Engineer: A lysine on a strand of our target, ecotin from Prochlorococcus, sits between two glutamates of an antibody Fv in the starting model.

The target sequence is: MQASIQNRIFFGLVVLWSTTVLEPLRAIPRMDLNDYPQPIAGHQRWVIQLPGLLAKSSDPGLSTNAVDWRVQLIVGRTIQLVCNQYHLAGQGLRMERFQGAEQRMLYSVAGAVKVMSTRMVCPPDEPKRESFLVLGSKPYLVPYNASFPIVVDVPDGLEVRWRLWKAEITQREAIKL

The starting Fv is: VH: QVQLQESGPGLVKPSETLSLTCTVSGFSSSLYFDTWVRQAPGKGLEWLGVISSKGLQNYNTPFTSRLTISVDTSKNQFSLKLSSVTAADTAVYYCARSDMDGNVHWGQGTLVTVSS VL: EIVLTQSPDFQSVTPKEKVTITCRASQSGYAALHWYQQKPDQSPKLLIKHVSVLASGIPSRFSGSGSGTDFTLTINSLEAEDAATYYCQQEWDLPETFGQGTKLEIK

The predicted pose of the binder on its target:
Amino acid sequence: MQASIQNRIFFGLVVLWSTTVLEPLRAIPRMDLNDYPQPIAGHQRWVIQLPGLLAKSSDPGLSTNAVDWRVQLIVGRTIQLVCNQYHLAGQGLRMERFQGAEQRMLYSVAGAVKVMSTRMVCPPDEPKRESFLVLGSKPYLVPYNASFPIVVDVPDGLEVRWRLWKAEITQREAIKL
Amino acid sequence: QVQLQESGPGLVKPSETLSLTCTVSGFSSSLYFDTWVRQAPGKGLEWLGVISSKGLQNYNTPFTSRLTISVDTSKNQFSLKLSSVTAADTAVYYCARSDMDGNVHWGQGTLVTVSS
Amino acid sequence: EIVLTQSPDFQSVTPKEKVTITCRASQSGYAALHWYQQKPDQSPKLLIKHVSVLASGIPSRFSGSGSGTDFTLTINSLEAEDAATYYCQQEWDLPETFGQGTKLEIK
Repeated sequence: MQASIQNRIFFGLVVLWSTTVLEPLRAIPRMDLNDYPQPIAGHQRWVIQLPGLLAKSSDPGLSTNAVDWRVQLIVGRTIQLVCNQYHLAGQGLRMERFQGAEQRMLYSVAGAVKVMSTRMVCPPDEPKRESFLVLGSKPYLVPYNASFPIVVDVPDGLEVRWRLWKAEITQREAIKL
Repeated sequence: QVQLQESGPGLVKPSETLSLTCTVSGFSSSLYFDTWVRQAPGKGLEWLGVISSKGLQNYNTPFTSRLTISVDTSKNQFSLKLSSVTAADTAVYYCARSDMDGNVHWGQGTLVTVSS
Repeated sequence: EIVLTQSPDFQSVTPKEKVTITCRASQSGYAALHWYQQKPDQSPKLLIKHVSVLASGIPSRFSGSGSGTDFTLTINSLEAEDAATYYCQQEWDLPETFGQGTKLEIK
């Protein structure tokens, strides 16, 4: 059901005075999000554009093959805390499938997310400190593919961060028992 | 279908402990949040606290010293204990369970009166 | 603590009219704002979750909108059965909080 804007949005009136140079100064973005489904209500879209294959490791002990790299997706929020341990509770990230998405990557946090804590009596006047709480108990890792953006939809107020994991070149032998 | 039912004494003497149990039936998810809310006569809704199916919890600030919420996942039950009650704790107490999709199921409520 | 302030506290309305109830948060609130209906002697009933998503089984005359600190519940073409008290709720920050309530009566 389209509650809205169909009586208001599809506007019907088009100015025939074409301005074919409307955006001559725009940079051509490396990403195209038109084929992605809209975020669900109350969610904010975040986008990661990975460096191209020209990005090089400065550490010779690390693999230079992108197949050995992973992108960690990190969803969380900053809170003020005292002495208790705090957690974000909720369903973590998942990959969303959609039509035409064979190589496009869409991820989301679809469920409710709550801040939960241990129950310690904090000392009087214990100072507050900021902490970034991460959703999920394990790192969420995705393949490194710089050809497409990584799109992550999360509830408003959460934020998305990322970092790379790169494997070492050297394999070490385990002890045979 | 999911059903929640509060049970416990409807009359509690001042300074004693108010104790309620919520029994859940028809709920099949292993991940959920269990919440207690109360409503004094003629007043609005007051959130008391929450416990997750994994035992993490959070309490409204005025209640941190005298409120305990617990969950028994094997019995599909969760409970409230409020110590040192006064007449100000007279209210209808509601239990609720929410799933991870934001669906919430409420009990019918039980009136607890604190009186000598 | 996020304080939710509803307006109005009370409204007497004619059937079939459009009713708007507002909820203002003391800090920027996001997606975890919900609307509840409570009829006398009944438990609260979820109407709208996550600002604008209609809960299962709720008539389409109910809708929600808003962003930042300002949120609105709209009842389009009020019916007699909608006489109730309405609450907004946030579960974004600790502790979770309710608005003070808005009572609707039918003229």

Analyst: That is ecotin's Lys114, salt-bridged to light-chain Glu91 and Glu96. Every structure and binding outcome here is computed, not measured. Numbering runs sequentially along each chain, without an antibody scheme.

Engineer: The first step, light-chain E91I, replaces one of those glutamates. Is it likely to strengthen binding?

Analyst: No, it probably weakens it greatly. No reliable binding arrangement emerges, plausibly because isoleucine cannot balance the lysine's charge. The start remains our baseline, the best design so far.

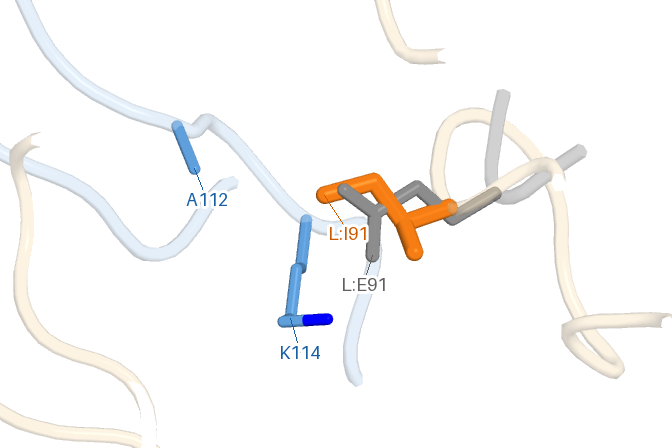
Light-chain E91I, old side chain gray and new orange, with ecotin's Ala112 and Lys114 in blue. Here and below, any dashes link polar atoms that lie close in one sampled model; a bond that most other predictions lack is treated as absent in the text.

Engineer: Heavy-chain Gln57 pairs backbones with ecotin's Ser117 and touches Arg119. Is Q57T bad news?

Analyst: No, it is predicted to be good news, and becomes the baseline. Threonine keeps the backbone hydrogen bond without touching Arg119, and heavy-chain Phe33 gains contact with ecotin's Ala112. A beta-branched residue may favor the extended shape needed beside a strand.

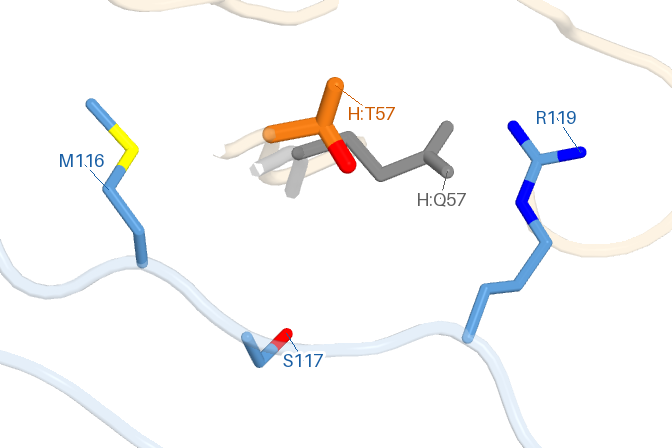
Heavy-chain Q57T beside ecotin's Met116, Ser117 and Arg119.

Engineer: Predict the consequence of heavy-chain T57V, at that backbone pairing, plus light-chain D93R, replacing a salt bridge to ecotin's Arg77.

Analyst: Probably much weaker engagement, with no dependable pose. Arginine facing arginine suggests repulsion, but neither mutation is isolated.

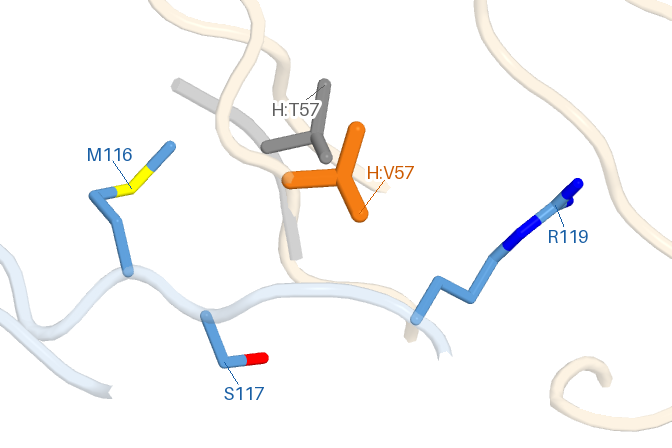
Heavy-chain T57V beside ecotin's Met116, Ser117 and Arg119.

Engineer: What is the expected effect of heavy-chain T57L alone, again opposite ecotin's Ser117?

Analyst: It is expected to diminish binding. Leucine hydrogen-bonds to Ser117 through its backbone and reaches Arg119, but heavy-chain Phe33 and Asn58 lose ecotin's Ala112 and Met116, respectively. It may shift how the loops sit.

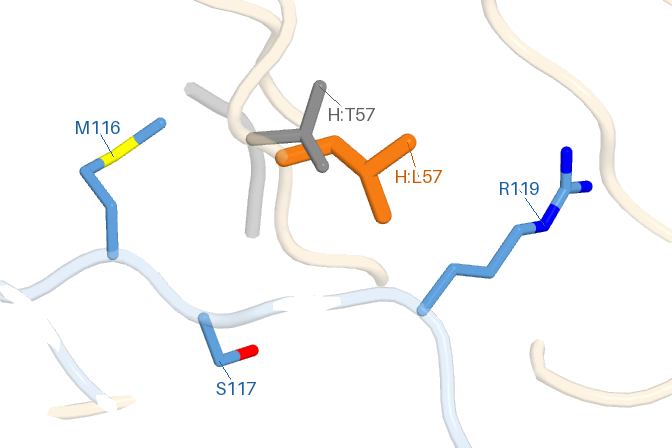
Heavy-chain T57L with ecotin's Met116, Ser117 and Arg119.

Engineer: Heavy-chain Val50 rests against ecotin's Lys114 and Met116. True or false: V50A strengthens binding.

Analyst: False; predicted binding gets far weaker, and the Fv's placement becomes uncertain. Alanine probably leaves a gap against those long side chains.

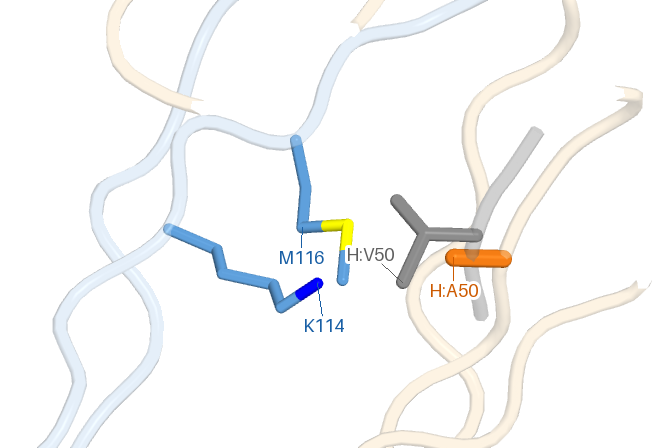
Heavy-chain V50A with ecotin's Lys114 and Met116.

Engineer: Light-chain Leu94 touches ecotin's Val115. Rate L94M: helps, hurts, or neutral?

Analyst: It helps greatly in the prediction and joins the baseline. Methionine touches both Val115 and Lys114, while heavy-chain Thr64 gains packing against ecotin's Arg119. The flexible, unbranched side chain may fit the strand better.

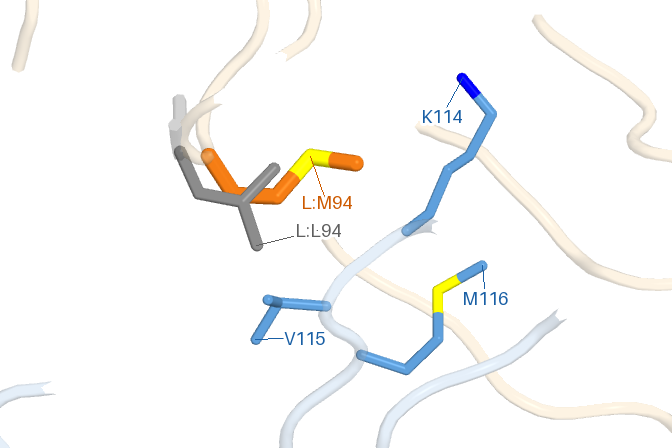
Light-chain L94M with ecotin's Lys114, Val115 and Met116.

Engineer: Heavy-chain Phe33 covers ecotin's Ala89, Ala112, Lys114 and Met116; light-chain Tyr30 lies against its Asp156 and Gly157. Is F33M with Y30N likely to strengthen binding?

Analyst: No, the pair probably weakens it sharply. No convincing complex emerges. Losing two broad rings may cost packing, though their shares cannot be separated.

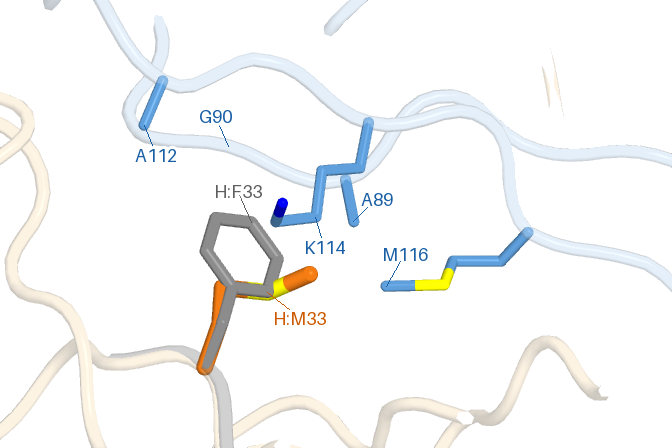
Heavy-chain F33M, overlaid on the earlier pose, near ecotin's Ala89, Ala112, Lys114 and Met116.

Engineer: Is light-chain Y30S alone bad news, taking the ring away from ecotin's Asp156 and Gly157?

Analyst: Yes, modelled binding is weaker. Serine keeps only Asp156, and seems too small to cover both loop residues.

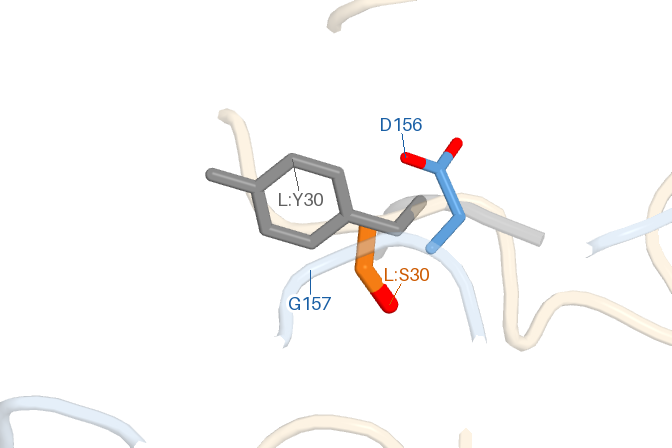
Light-chain Y30S beside ecotin's Asp156 and Gly157.

Engineer: Predict the consequence of heavy-chain V50L, enlarging the valine against ecotin's Lys114 and Met116.

Analyst: Probably weaker engagement. Leucine keeps both contacts, but light-chain Trp92 loses its packing against ecotin's Arg77. Together with the alanine result, this suggests a space sized for valine.

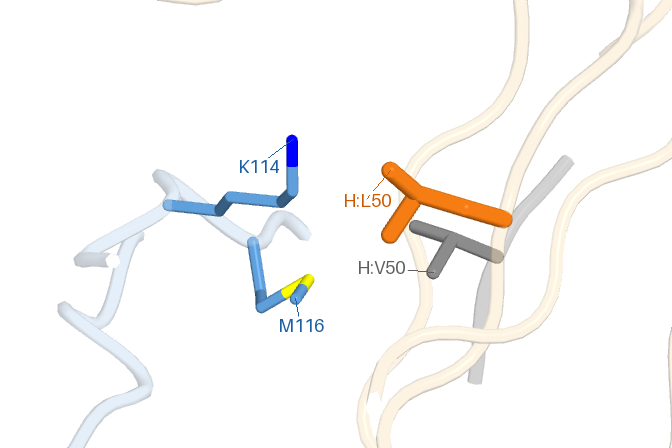
Heavy-chain V50L with ecotin's Lys114 and Met116.

Engineer: Heavy-chain Met100 touches ecotin's Gly90 and Gln91 and pairs backbones with Gly111 and Ala112. What should I expect from M100G?

Analyst: Expect greatly diminished binding. Glycine retains only the Gly111 bond, although heavy-chain Leu31 picks up Gly90. Methionine's bulk may help seat its loop.

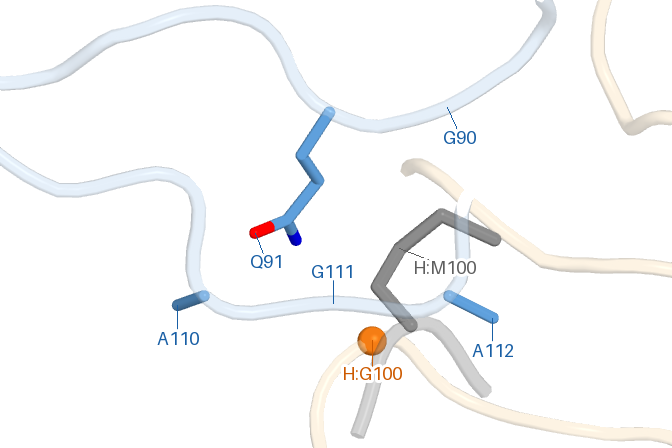
Heavy-chain M100G near ecotin's Gly90, Gln91, Gly111 and Ala112.

Engineer: True or false: heavy-chain T57A, at the backbone pairing with ecotin's Ser117, strengthens binding.

Analyst: False; computed binding gets much weaker. Alanine loses the hydrogen bond and only grazes Met116 and Ser117. Heavy-chain Asn58 and Thr64 also lose packing, consistent with threonine holding this stretch in shape.

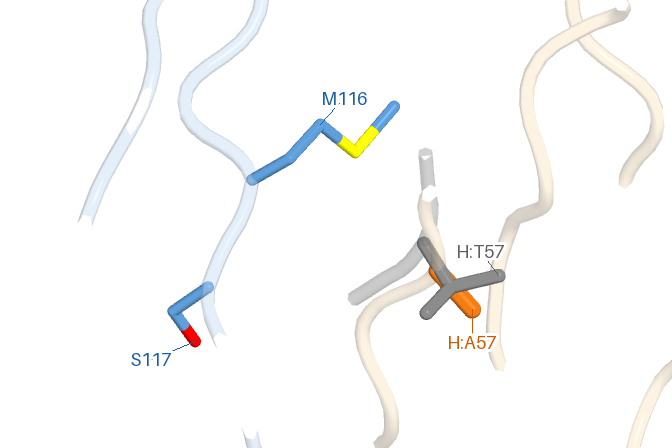
Heavy-chain T57A beside ecotin's Met116 and Ser117.

Engineer: Heavy-chain Asp99 just brushes ecotin's Ala112, while light-chain Glu91 bridges to its Lys114. Rate D99Y with E91Y.

Analyst: This step is predicted to hurt badly, leaving no trustworthy pose. A lost salt bridge would fit the E91I result, but the heavy-chain mutation may contribute.

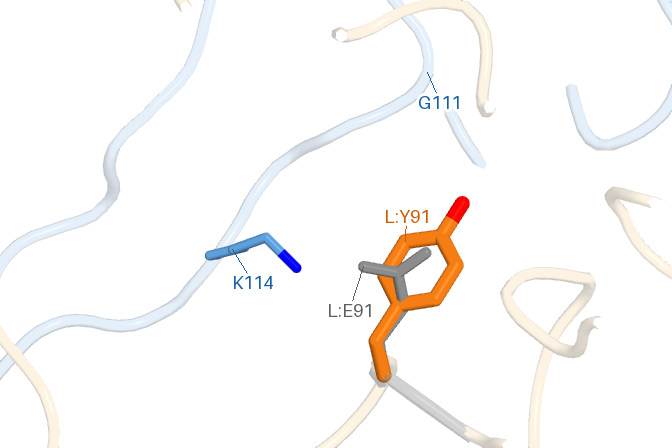
Light-chain E91Y, overlaid on the earlier pose, near ecotin's Gly111 and Lys114.

Engineer: Heavy-chain Asn58 hydrogen-bonds to ecotin's Val115 backbone and touches Met116; light-chain Gly29 has no consistent contact. Is N58A with G29A likely to strengthen binding?

Analyst: Yes, likely, and both enter the baseline. Ala58 keeps only Met116, and Ala29 finds no steady partner. Light-chain His50 gains a hydrogen bond to ecotin's Gly111 backbone, while light-chain Ala31 and Met94 lose its Asp156 and Lys114, respectively. These contacts do not clearly explain the gain, and neither mutation can be credited alone.

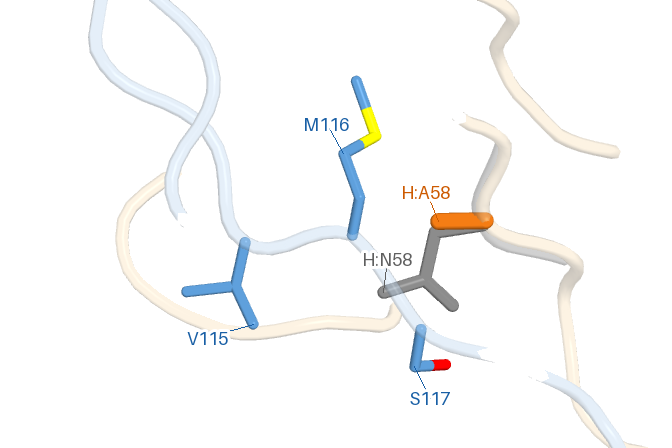
Heavy-chain N58A with ecotin's Val115, Met116 and Ser117.

Engineer: Is heavy-chain F33N bad news, replacing the ring against ecotin's Ala89, Ala112, Lys114 and Met116?

Analyst: Yes, predicted binding falls. Asparagine touches only Lys114. Light-chain Met94 regains that lysine, but heavy-chain Val50 and Met100 lose contacts, suggesting the ring also supports its neighbors.

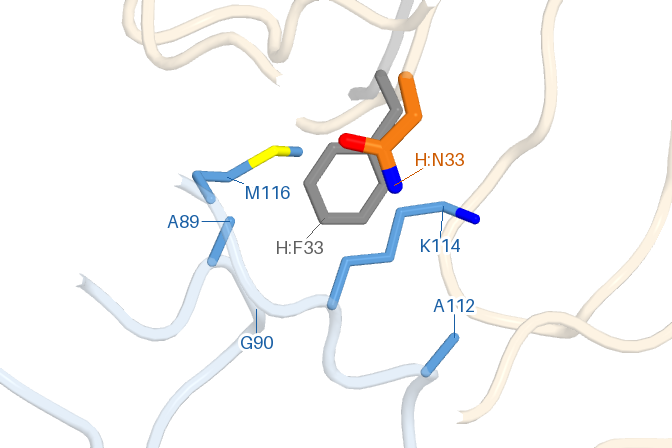
Heavy-chain F33N near ecotin's Ala89, Ala112, Lys114 and Met116.

Engineer: Predict the consequence of heavy-chain F33T with M100S, replacing that same ring and the methionine against ecotin's Gly90 and Gln91.

Analyst: Probably far weaker engagement. Thr33 touches only ecotin's Lys114; Ser100 hydrogen-bonds to Gln91 and Gly111 but loses Gly90 and Ala112. Heavy-chain Asp101 gains a salt bridge to ecotin's Arg94, while light-chain His50 loses Gly111. The new polar contacts apparently cannot replace the lost packing.

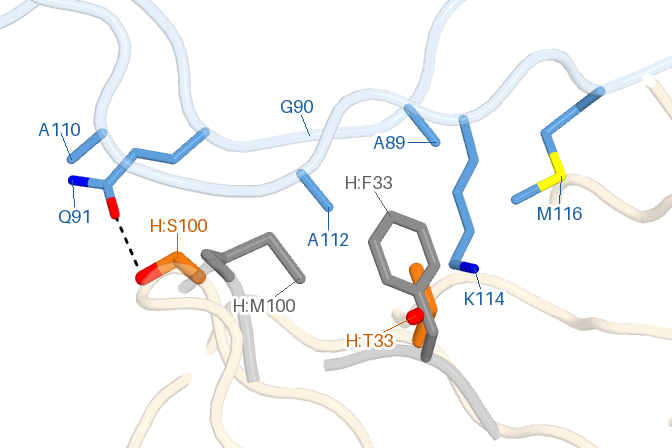
Heavy-chain M100S and F33T near ecotin's Gly90, Gln91, Ala112 and Lys114.

Engineer: What is the expected effect of light-chain Y30H, where tyrosine meets ecotin's Asp156 and Gly157?

Analyst: Essentially none is expected, so the baseline keeps tyrosine. Histidine holds both contacts and hydrogen-bonds to Asp156, and light-chain Met94 regains ecotin's Lys114. Given the serine result, a ring may matter more than an added bond.

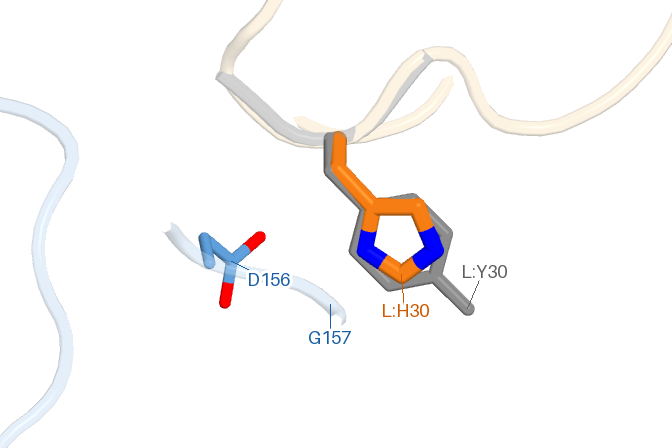
Light-chain Y30H beside ecotin's Asp156 and Gly157.

Engineer: Which design comes out best overall?

Analyst: The one with heavy-chain Q57T and N58A and light-chain G29A and L94M. Its predicted binding is far better than the start's, with a confidently modelled interface.

Its sequence is: VH: QVQLQESGPGLVKPSETLSLTCTVSGFSSSLYFDTWVRQAPGKGLEWLGVISSKGLTAYNTPFTSRLTISVDTSKNQFSLKLSSVTAADTAVYYCARSDMDGNVHWGQGTLVTVSS VL: EIVLTQSPDFQSVTPKEKVTITCRASQSAYAALHWYQQKPDQSPKLLIKHVSVLASGIPSRFSGSGSGTDFTLTINSLEAEDAATYYCQQEWDMPETFGQGTKLEIK

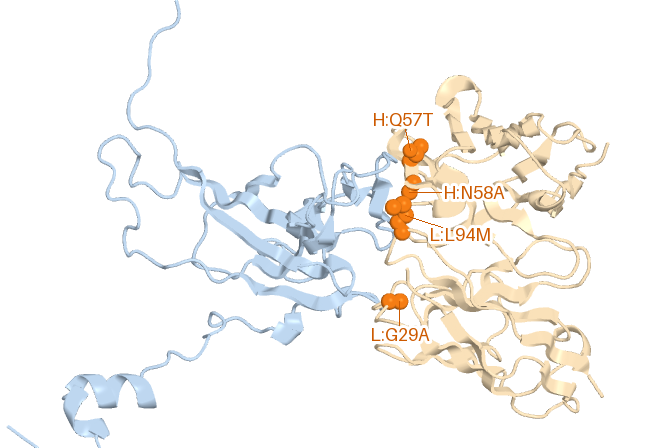
The final complex, ecotin pale blue and the Fv pale orange, with side chains that differ from the start as orange spheres.

Engineer: What does this target want from a binder?

Analyst: The predictions favor acids facing its positive charges: light-chain Glu91 and Glu96 at ecotin's Lys114, and light-chain Asp93, beside Trp92, at its Arg77. Of these, only Glu91 is probed alone.

They also favor fitted hydrophobic packing: heavy-chain Phe33 and Val50 against ecotin's Lys114 and Met116, and heavy-chain Met100 against its loops. Heavy-chain position 57 prefers threonine for backbone pairing. Light-chain position 30 prefers a ring, and 94 prefers methionine to leucine, although its added lysine contact does not persist.

They disfavor removing those salt bridges, resizing heavy-chain Val50, and trading large packing side chains for small or polar ones, even when new hydrogen bonds appear.